# Mutating a nanobody against nucleoid-associated protein CBD38_00230

The target is the bacterial nucleoid-associated protein CBD38_00230.

Target sequence: MADLKNIMAAAQRMQEGIKEAQDKLKQQRVDINVGANAVKLTMQGDYKIENLEIDASARQHPDLTKMIISAVNQGIEKVTDNQKKQILELAKDINMDDVTGGEDSSE

Starting nanobody, numbered sequentially along the chain: QVQLVESGGGLVQSGDSLRLSCTASGRLSSDKLMGWYRQAPGKRRELVADIRDNDRANYADSVKGRFTISRDNTKDTVYLQMNSLKPEDTAVYYCNAFFFDSAPDYWGKGTQVTVSS

All structures and effects described here come from computational prediction of the interface, and none has been measured.

## Arg52Val/Arg56Tyr

The starting nanobody is the first template. Its CDR2 arginines, Arg52 and Arg56, both form salt bridges with target Asp63. Arg52 also lies against target Lys66, despite their like charges, and Arg56 against target Pro62.

With valine and tyrosine in their places, predicted affinity decreases sharply, and the complex cannot be modelled reliably. Leaving Asp63 without its positive partners is a likely cause, though the two mutations cannot be judged separately.

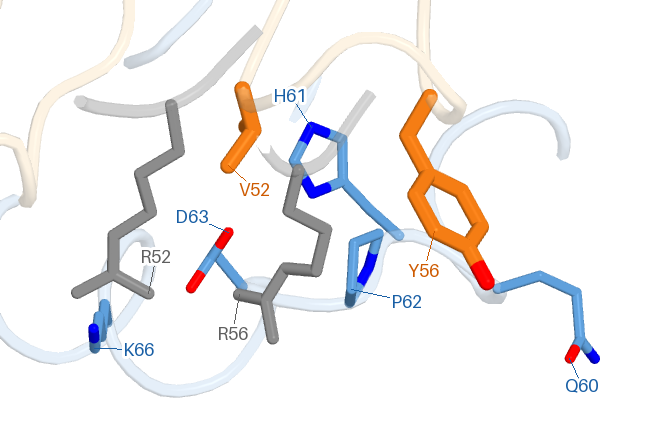
Arg52Val/Arg56Tyr near target Pro62, Asp63 and Lys66, with old side chains in gray, new ones in orange and target residues in blue. Each close-up shows one of several predicted models, with close polar atoms joined by dashes; some don't hold up in repeat predictions, and the text doesn't count them.

## Phe100Ile/Asp105Thr

In CDR3, Phe100 rests against target Asp63 and Lys66, while Asp105 hydrogen-bonds to the backbone of target Gly35.

This mutant ranks lower, and its position on the target is uncertain. It gives up both an aromatic ring and a carboxylate, and either loss could be responsible.

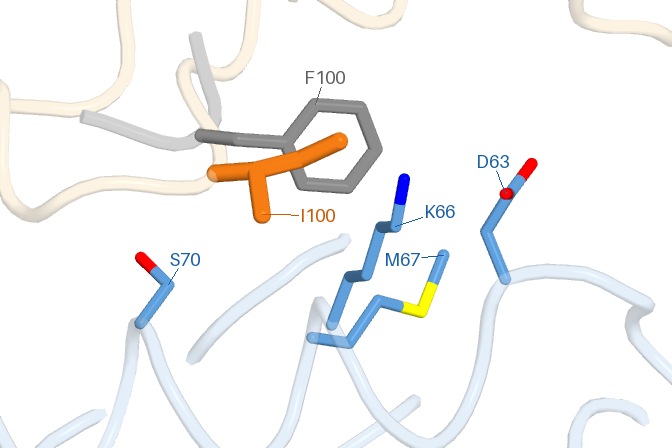
Phe100Ile with target Asp63, Lys66, Met67 and Ser70.

## Phe98Met/Pro104Glu

Phe98 of CDR3 sits against target Val34, on a strand, and Met67 and Ser70, on a helix. Pro104, in the same nanobody loop, only grazes target Gln74.

Predicted affinity increases, and this mutant becomes the template. Met98 keeps Val34 and Met67, while Glu104 merely brushes Ser70 and Gln74. The nanobody's Phe100 also trades its contact with Asp63 for one with Met67. Flexible methionine may fit the nonpolar patch better than a rigid ring, but removing proline could also relax the loop, so neither mutation can take the credit alone.

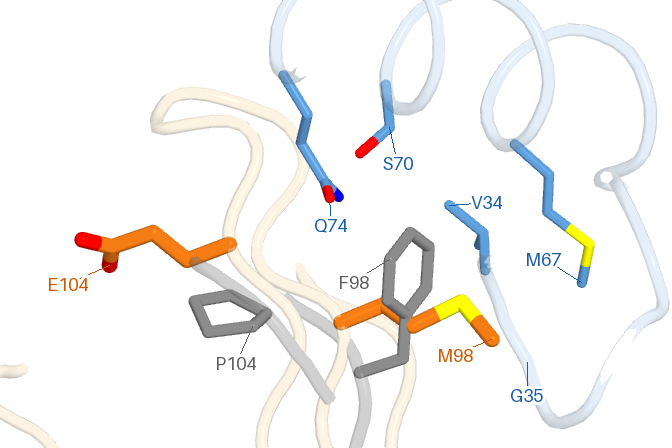
Phe98Met/Pro104Glu with target Val34, Gly35, Met67, Ser70 and Gln74.

## Arg56Glu

This mutation reverses the charge of CDR2 Arg56, which lies against target Pro62 and pairs with Asp63.

The mutant ranks below the template. Glu56 makes no persistent contact with the target, as might be expected when an acid replaces the partner of another acid.

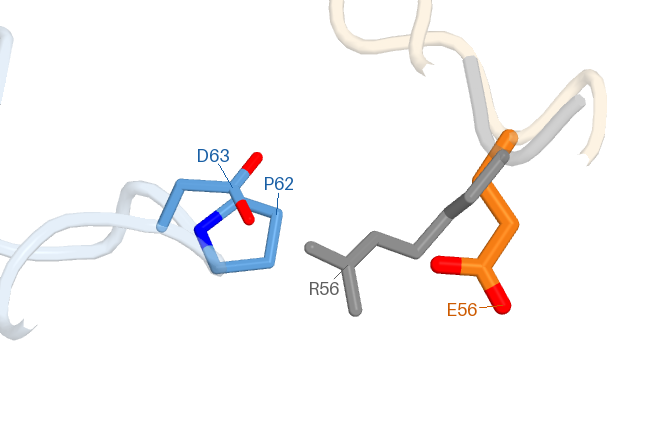
Arg56Glu beside target Pro62 and Asp63.

## Phe100Leu

In the template, the ring of CDR3 Phe100 covers Lys66 and Met67 on the target helix. Leucine is also nonpolar, but smaller.

Predicted affinity decreases. Leu100 keeps Lys66 and gains a backbone hydrogen bond to target Ser70, but loses Met67. Elsewhere, nanobody Asp31 loses its salt bridge to Lys66, Arg52 its packing with Lys66, and Arg56 its contact with Pro62. The shape of residue 100 seems to influence how the other loops sit.

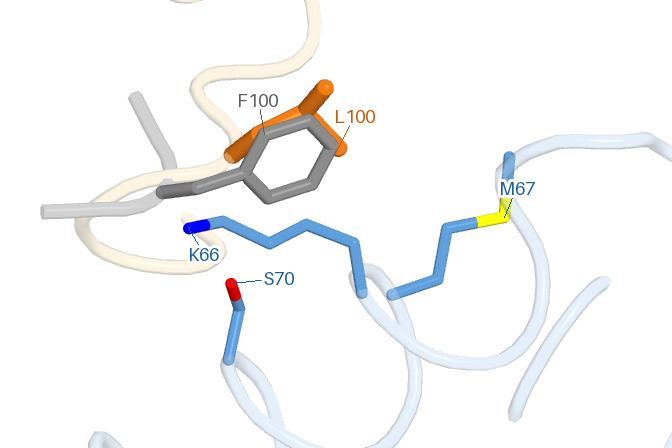
Phe100Leu with target Lys66, Met67 and Ser70.

## Arg56Phe

Here an uncharged ring replaces the nanobody arginine that touches target Pro62 and forms a salt bridge with Asp63.

The result ranks lower. Phe56 still meets Pro62, as aromatic rings often do with proline, but the salt bridge is gone. Covering the proline is apparently not enough.

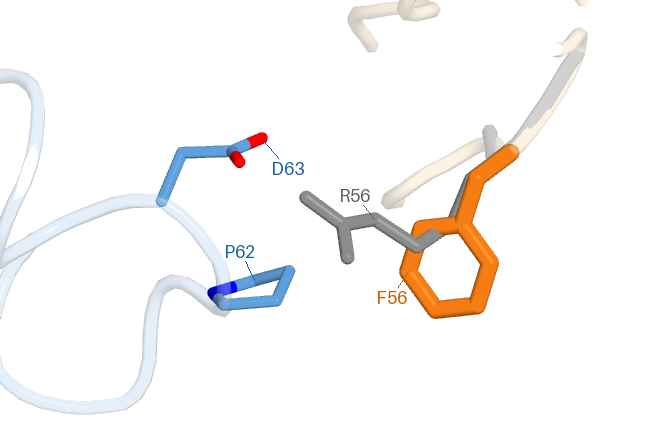
Arg56Phe next to target Pro62 and Asp63.

## Phe100Asp

The CDR3 phenylalanine lying over target Lys66 and Met67 becomes a short, acidic residue.

Predicted affinity decreases steeply, and no dependable binding mode emerges. Although aspartate could in principle pair with the lysine, the ring probably serves to cover methionine and the hydrocarbon stem of lysine, which a carboxylate does poorly.

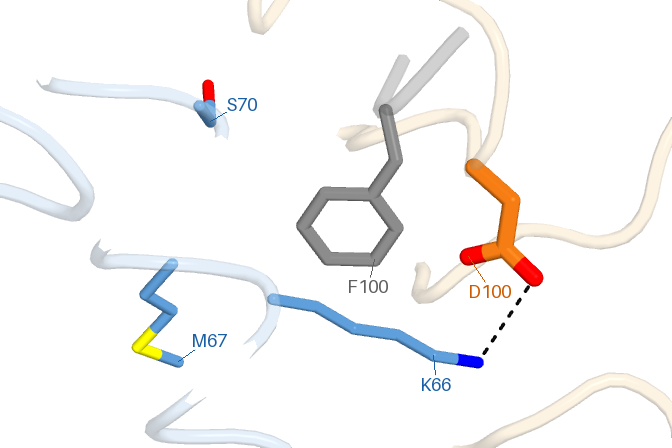
Phe100Asp with target Lys66, Met67 and Ser70.

## Asp50Gln/Asp105Asn

Two nanobody acids become amides. Asp50 in CDR2 touches and hydrogen-bonds to target His61, and Asp105 in CDR3 bonds to the backbone of target Gly35.

The mutant ranks far lower and cannot be placed with confidence. Amides can still hydrogen-bond, so the lost charges or the extra length of Gln50 may be the problem, but the pair does not reveal which.

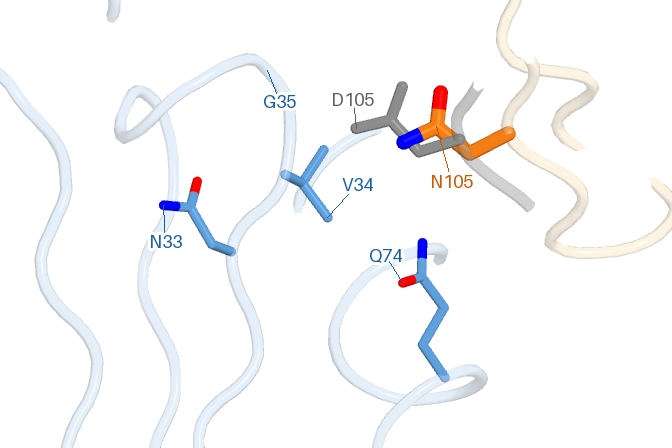
Asp105Asn with target Asn33, Val34, Gly35 and Gln74.

## Asp50Ser

This time CDR2 Asp50, the partner of target His61, changes alone, to a smaller, neutral side chain.

Predicted affinity decreases. Ser50 preserves the hydrogen bond to His61 but not the packing around it. Nanobody Leu33 gains contact with target Asp63, yet Asn58 loses its own bond to His61, Arg56 leaves Pro62, and Phe100 leaves Met67. Aspartate may help organize this region in a way that serine's hydroxyl cannot.

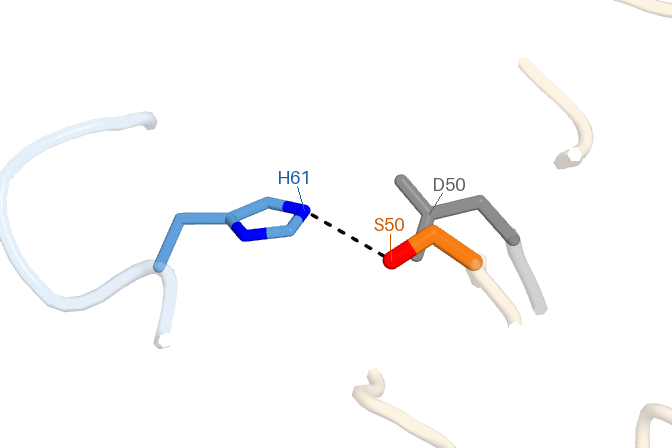
Asp50Ser and target His61.

## Arg56Lys

Lysine retains the positive charge of CDR2 Arg56, which contacts target Pro62 and pairs with Asp63.

This mutant ranks lower than the template. Lys56 stays against Pro62 but forms no salt bridge. Charge alone therefore seems insufficient, and the reach and forked shape of arginine's guanidinium group are probably what engage Asp63.

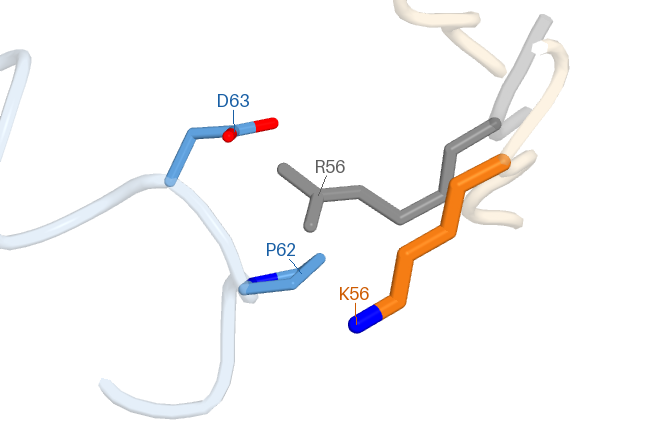
Arg56Lys alongside target Pro62 and Asp63.

## Phe100Trp

A larger aromatic takes the place of CDR3 Phe100, over target Lys66 and Met67.

Predicted affinity decreases. Trp100 keeps both contacts and adds a backbone hydrogen bond to target Ser70, but nanobody Arg52 no longer lies against Lys66, nor Arg56 against Pro62. Leucine caused the same losses in CDR2, which suggests that a departure from phenylalanine's size in either direction shifts the fit.

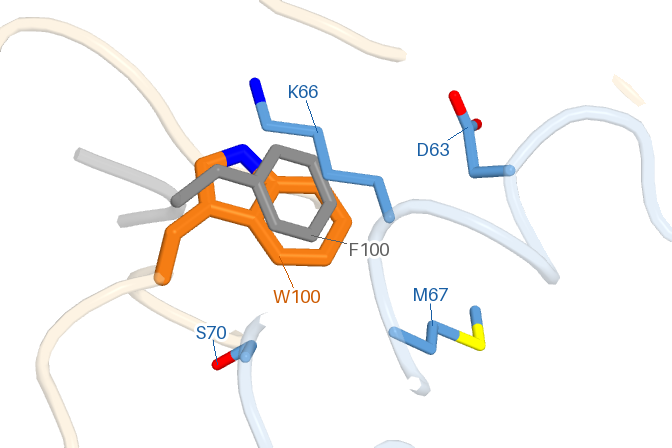
Phe100Trp with target Asp63, Lys66, Met67 and Ser70.

## Leu33Tyr

Leu33 in CDR1 makes only glancing contact with target His61, Asp63 and Met67. Tyrosine adds bulk and a hydroxyl.

The mutant ranks far below the template, with no well-defined arrangement of the complex. Leucine's light contacts need not imply spare room: a tyrosine could crowd the target residues that CDR2 and CDR3 engage.

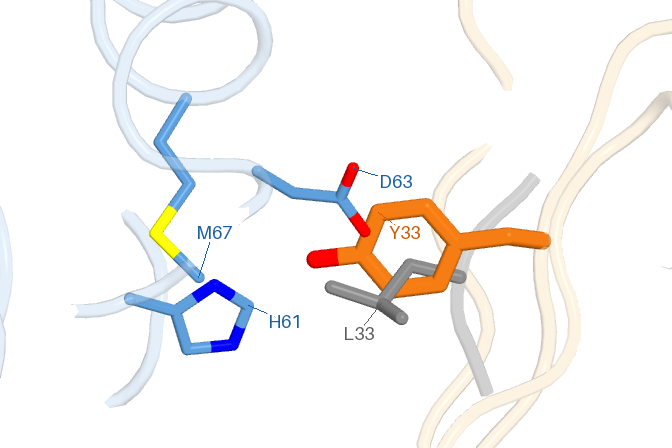
Leu33Tyr among target His61, Asp63 and Met67.

## Arg56Trp

Tryptophan replaces CDR2 Arg56, the residue against target Pro62 and Asp63.

The decrease in predicted affinity is large, and the modelled placement is unreliable. Like the other replacements here, tryptophan cannot reproduce arginine's salt bridge. Its bulk may explain why it fares worse than phenylalanine, though there are no trustworthy contacts to confirm this.

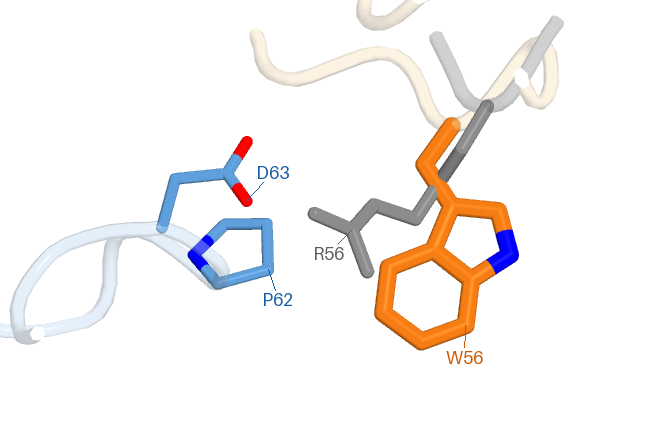
Arg56Trp near target Pro62 and Asp63.

## Arg52Lys/Ala103Lys

Arg52 of CDR2 lies against target Asp63 and Lys66 and forms a salt bridge with the aspartate. Ala103 of CDR3 makes a backbone hydrogen bond to target Gln74.

With lysine at both positions, the mutant ranks much lower. Lys52 keeps its neighbours, including the like-charged Lys66, but loses the salt bridge. Lys103 touches target Glu77 and gives up the Gln74 bond. Nanobody Asp105 gains a bond to Gln74, while Phe100 loses Met67. The missing salt bridge echoes Arg56Lys, but the rearranged CDR3 contacts could matter as much.

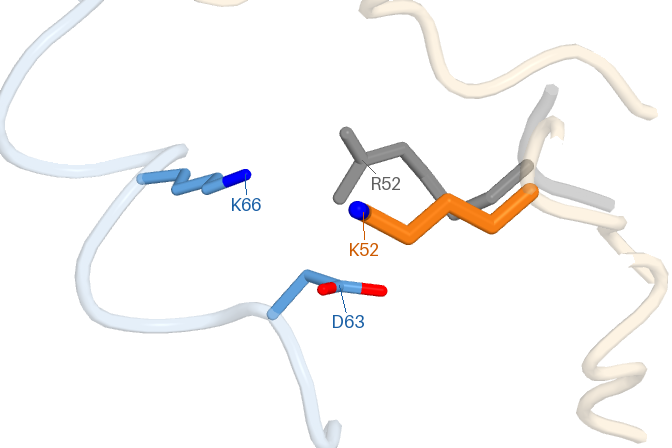
Arg52Lys with target Asp63 and Lys66.

## Asp31Ala/Arg56Thr

Asp31 in CDR1 forms a salt bridge with target Lys66, and Arg56 in CDR2 forms one with Asp63 while touching Pro62. Both become small and neutral.

Predicted affinity decreases greatly, leaving the nanobody's position unresolved. Removing both ion pairs is the likely reason. Since changes to Arg56 are costly by themselves, the share due to Asp31 is unknown.

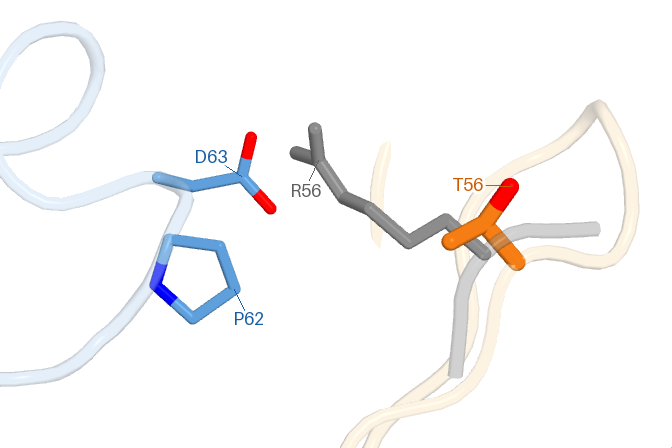
Arg56Thr beside target Pro62 and Asp63.

## Phe100Glu

Glutamate, longer than aspartate, replaces the CDR3 ring that covers target Lys66 and Met67.

This mutant ranks far lower and yields no credible model of the complex. Both acids fare worse here than leucine or tryptophan, supporting the idea that the site favors nonpolar cover over a charge partner for Lys66.

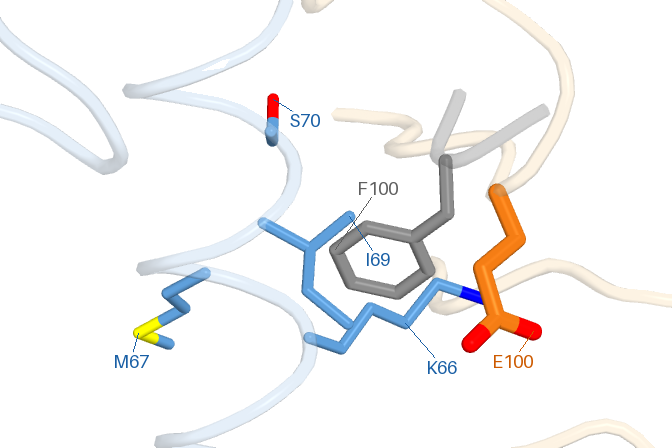
Phe100Glu with target Lys66, Met67, Ile69 and Ser70.

## Asp105Leu

Asp105 of CDR3, hydrogen-bonded to the backbone of target Gly35, changes on its own to a nonpolar residue of similar shape.

Predicted affinity decreases sharply, and the binding mode becomes uncertain. Leucine's side chain cannot hydrogen-bond, so it probably leaves the Gly35 backbone without a partner. The earlier double mutants could not isolate the importance of position 105 as this one does.

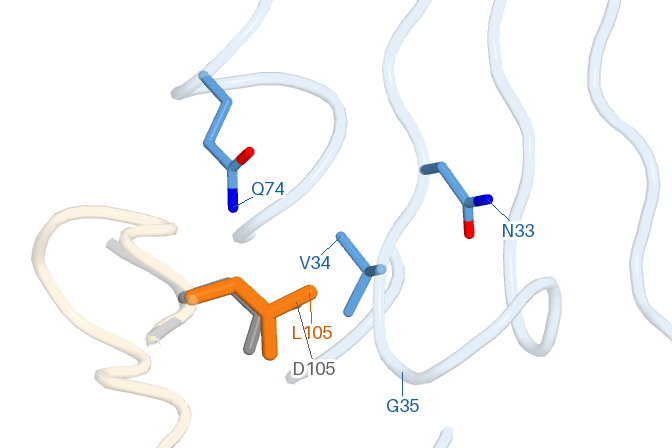
Asp105Leu laid onto the template's pose, with target Asn33, Val34, Gly35 and Gln74.

## Ala103Ser

Ala103 in CDR3 bonds through its backbone to target Gln74. Serine adds just a hydroxyl.

The mutant ranks higher and is carried forward as the template. Ser103 keeps the Gln74 bond, settles against target Ser70 and hydrogen-bonds to Asn73. A small polar side chain appears to suit this polar stretch of helix, adding contacts without displacing others.

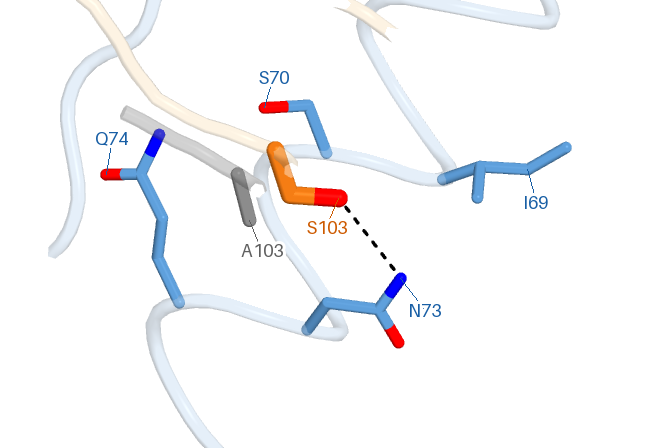
Ala103Ser with target Ile69, Ser70, Asn73 and Gln74.

## Asp105Glu

In the template that now carries Ser103, Asp105 still bonds to the backbone of target Gly35. Glutamate extends the same charged group by a methylene.

Predicted affinity increases, and the mutation is kept. Glu105 retains the Gly35 bond and adds contact with target Val34, although framework Trp107 no longer touches Gly35. The longer side chain probably supplies some nonpolar packing while preserving the carboxylate that leucine lacked.

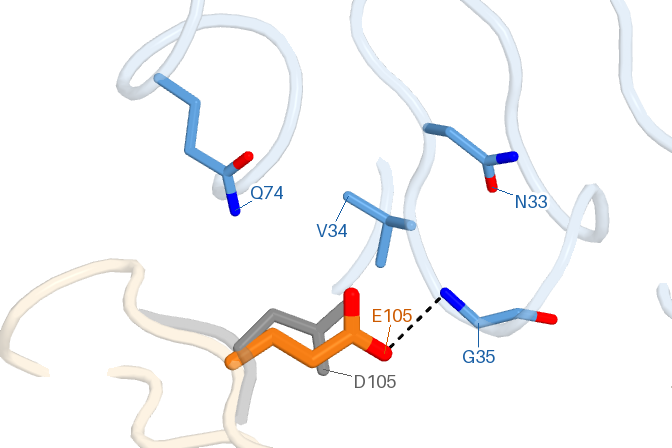
Asp105Glu with target Asn33, Val34, Gly35 and Gln74.

## The resulting nanobody

The best design carries Phe98Met/Ala103Ser/Pro104Glu/Asp105Glu, all in CDR3. It ranks far higher than the starting nanobody, and its interface is predicted with confidence.

Final sequence: QVQLVESGGGLVQSGDSLRLSCTASGRLSSDKLMGWYRQAPGKRRELVADIRDNDRANYADSVKGRFTISRDNTKDTVYLQMNSLKPEDTAVYYCNAMFFDSSEEYWGKGTQVTVSS

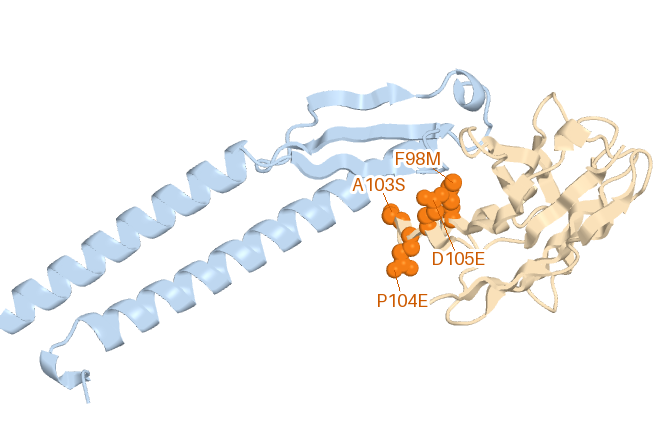
The whole final complex, with the target in pale blue, the nanobody in pale orange and side chains that differ from the start as orange spheres.

## What this target wants from a binder

Around the target's His61–Asp63 loop, the predictions favor precise polar partners. Nanobody Arg52 and Arg56 both pair with Asp63, and Asp50 and Asn58 hydrogen-bond to His61. Arginine outranks every alternative tried at 56, including lysine, and aspartate outranks serine at 50. Arg52 and Asp31, the partner of target Lys66, look worth keeping, although each was changed only in double mutants.

Over target Val34, Met67 and the stem of Lys66, the predictions favor nonpolar side chains of moderate size: phenylalanine at nanobody position 100, and methionine at 98, the latter tested only together with Glu104. Further along the helix, a small hydroxyl at 103 suits target Ser70, Asn73 and Gln74. Position 105 favors an acid for the target's Gly35 backbone, preferably glutamate, which also reaches Val34.

The framework contributes too, though it was never varied. Tyr37, Arg45 and Trp107 lie against the target's Gly35–Ala36 loop, and Arg44 pairs with target Asp55.

The predictions argue most strongly against acids at nanobody position 100, leucine at 105, and bulky rings such as tyrosine at 33 or tryptophan at 56. They also disfavor replacements that keep a local contact while loosening those nearby.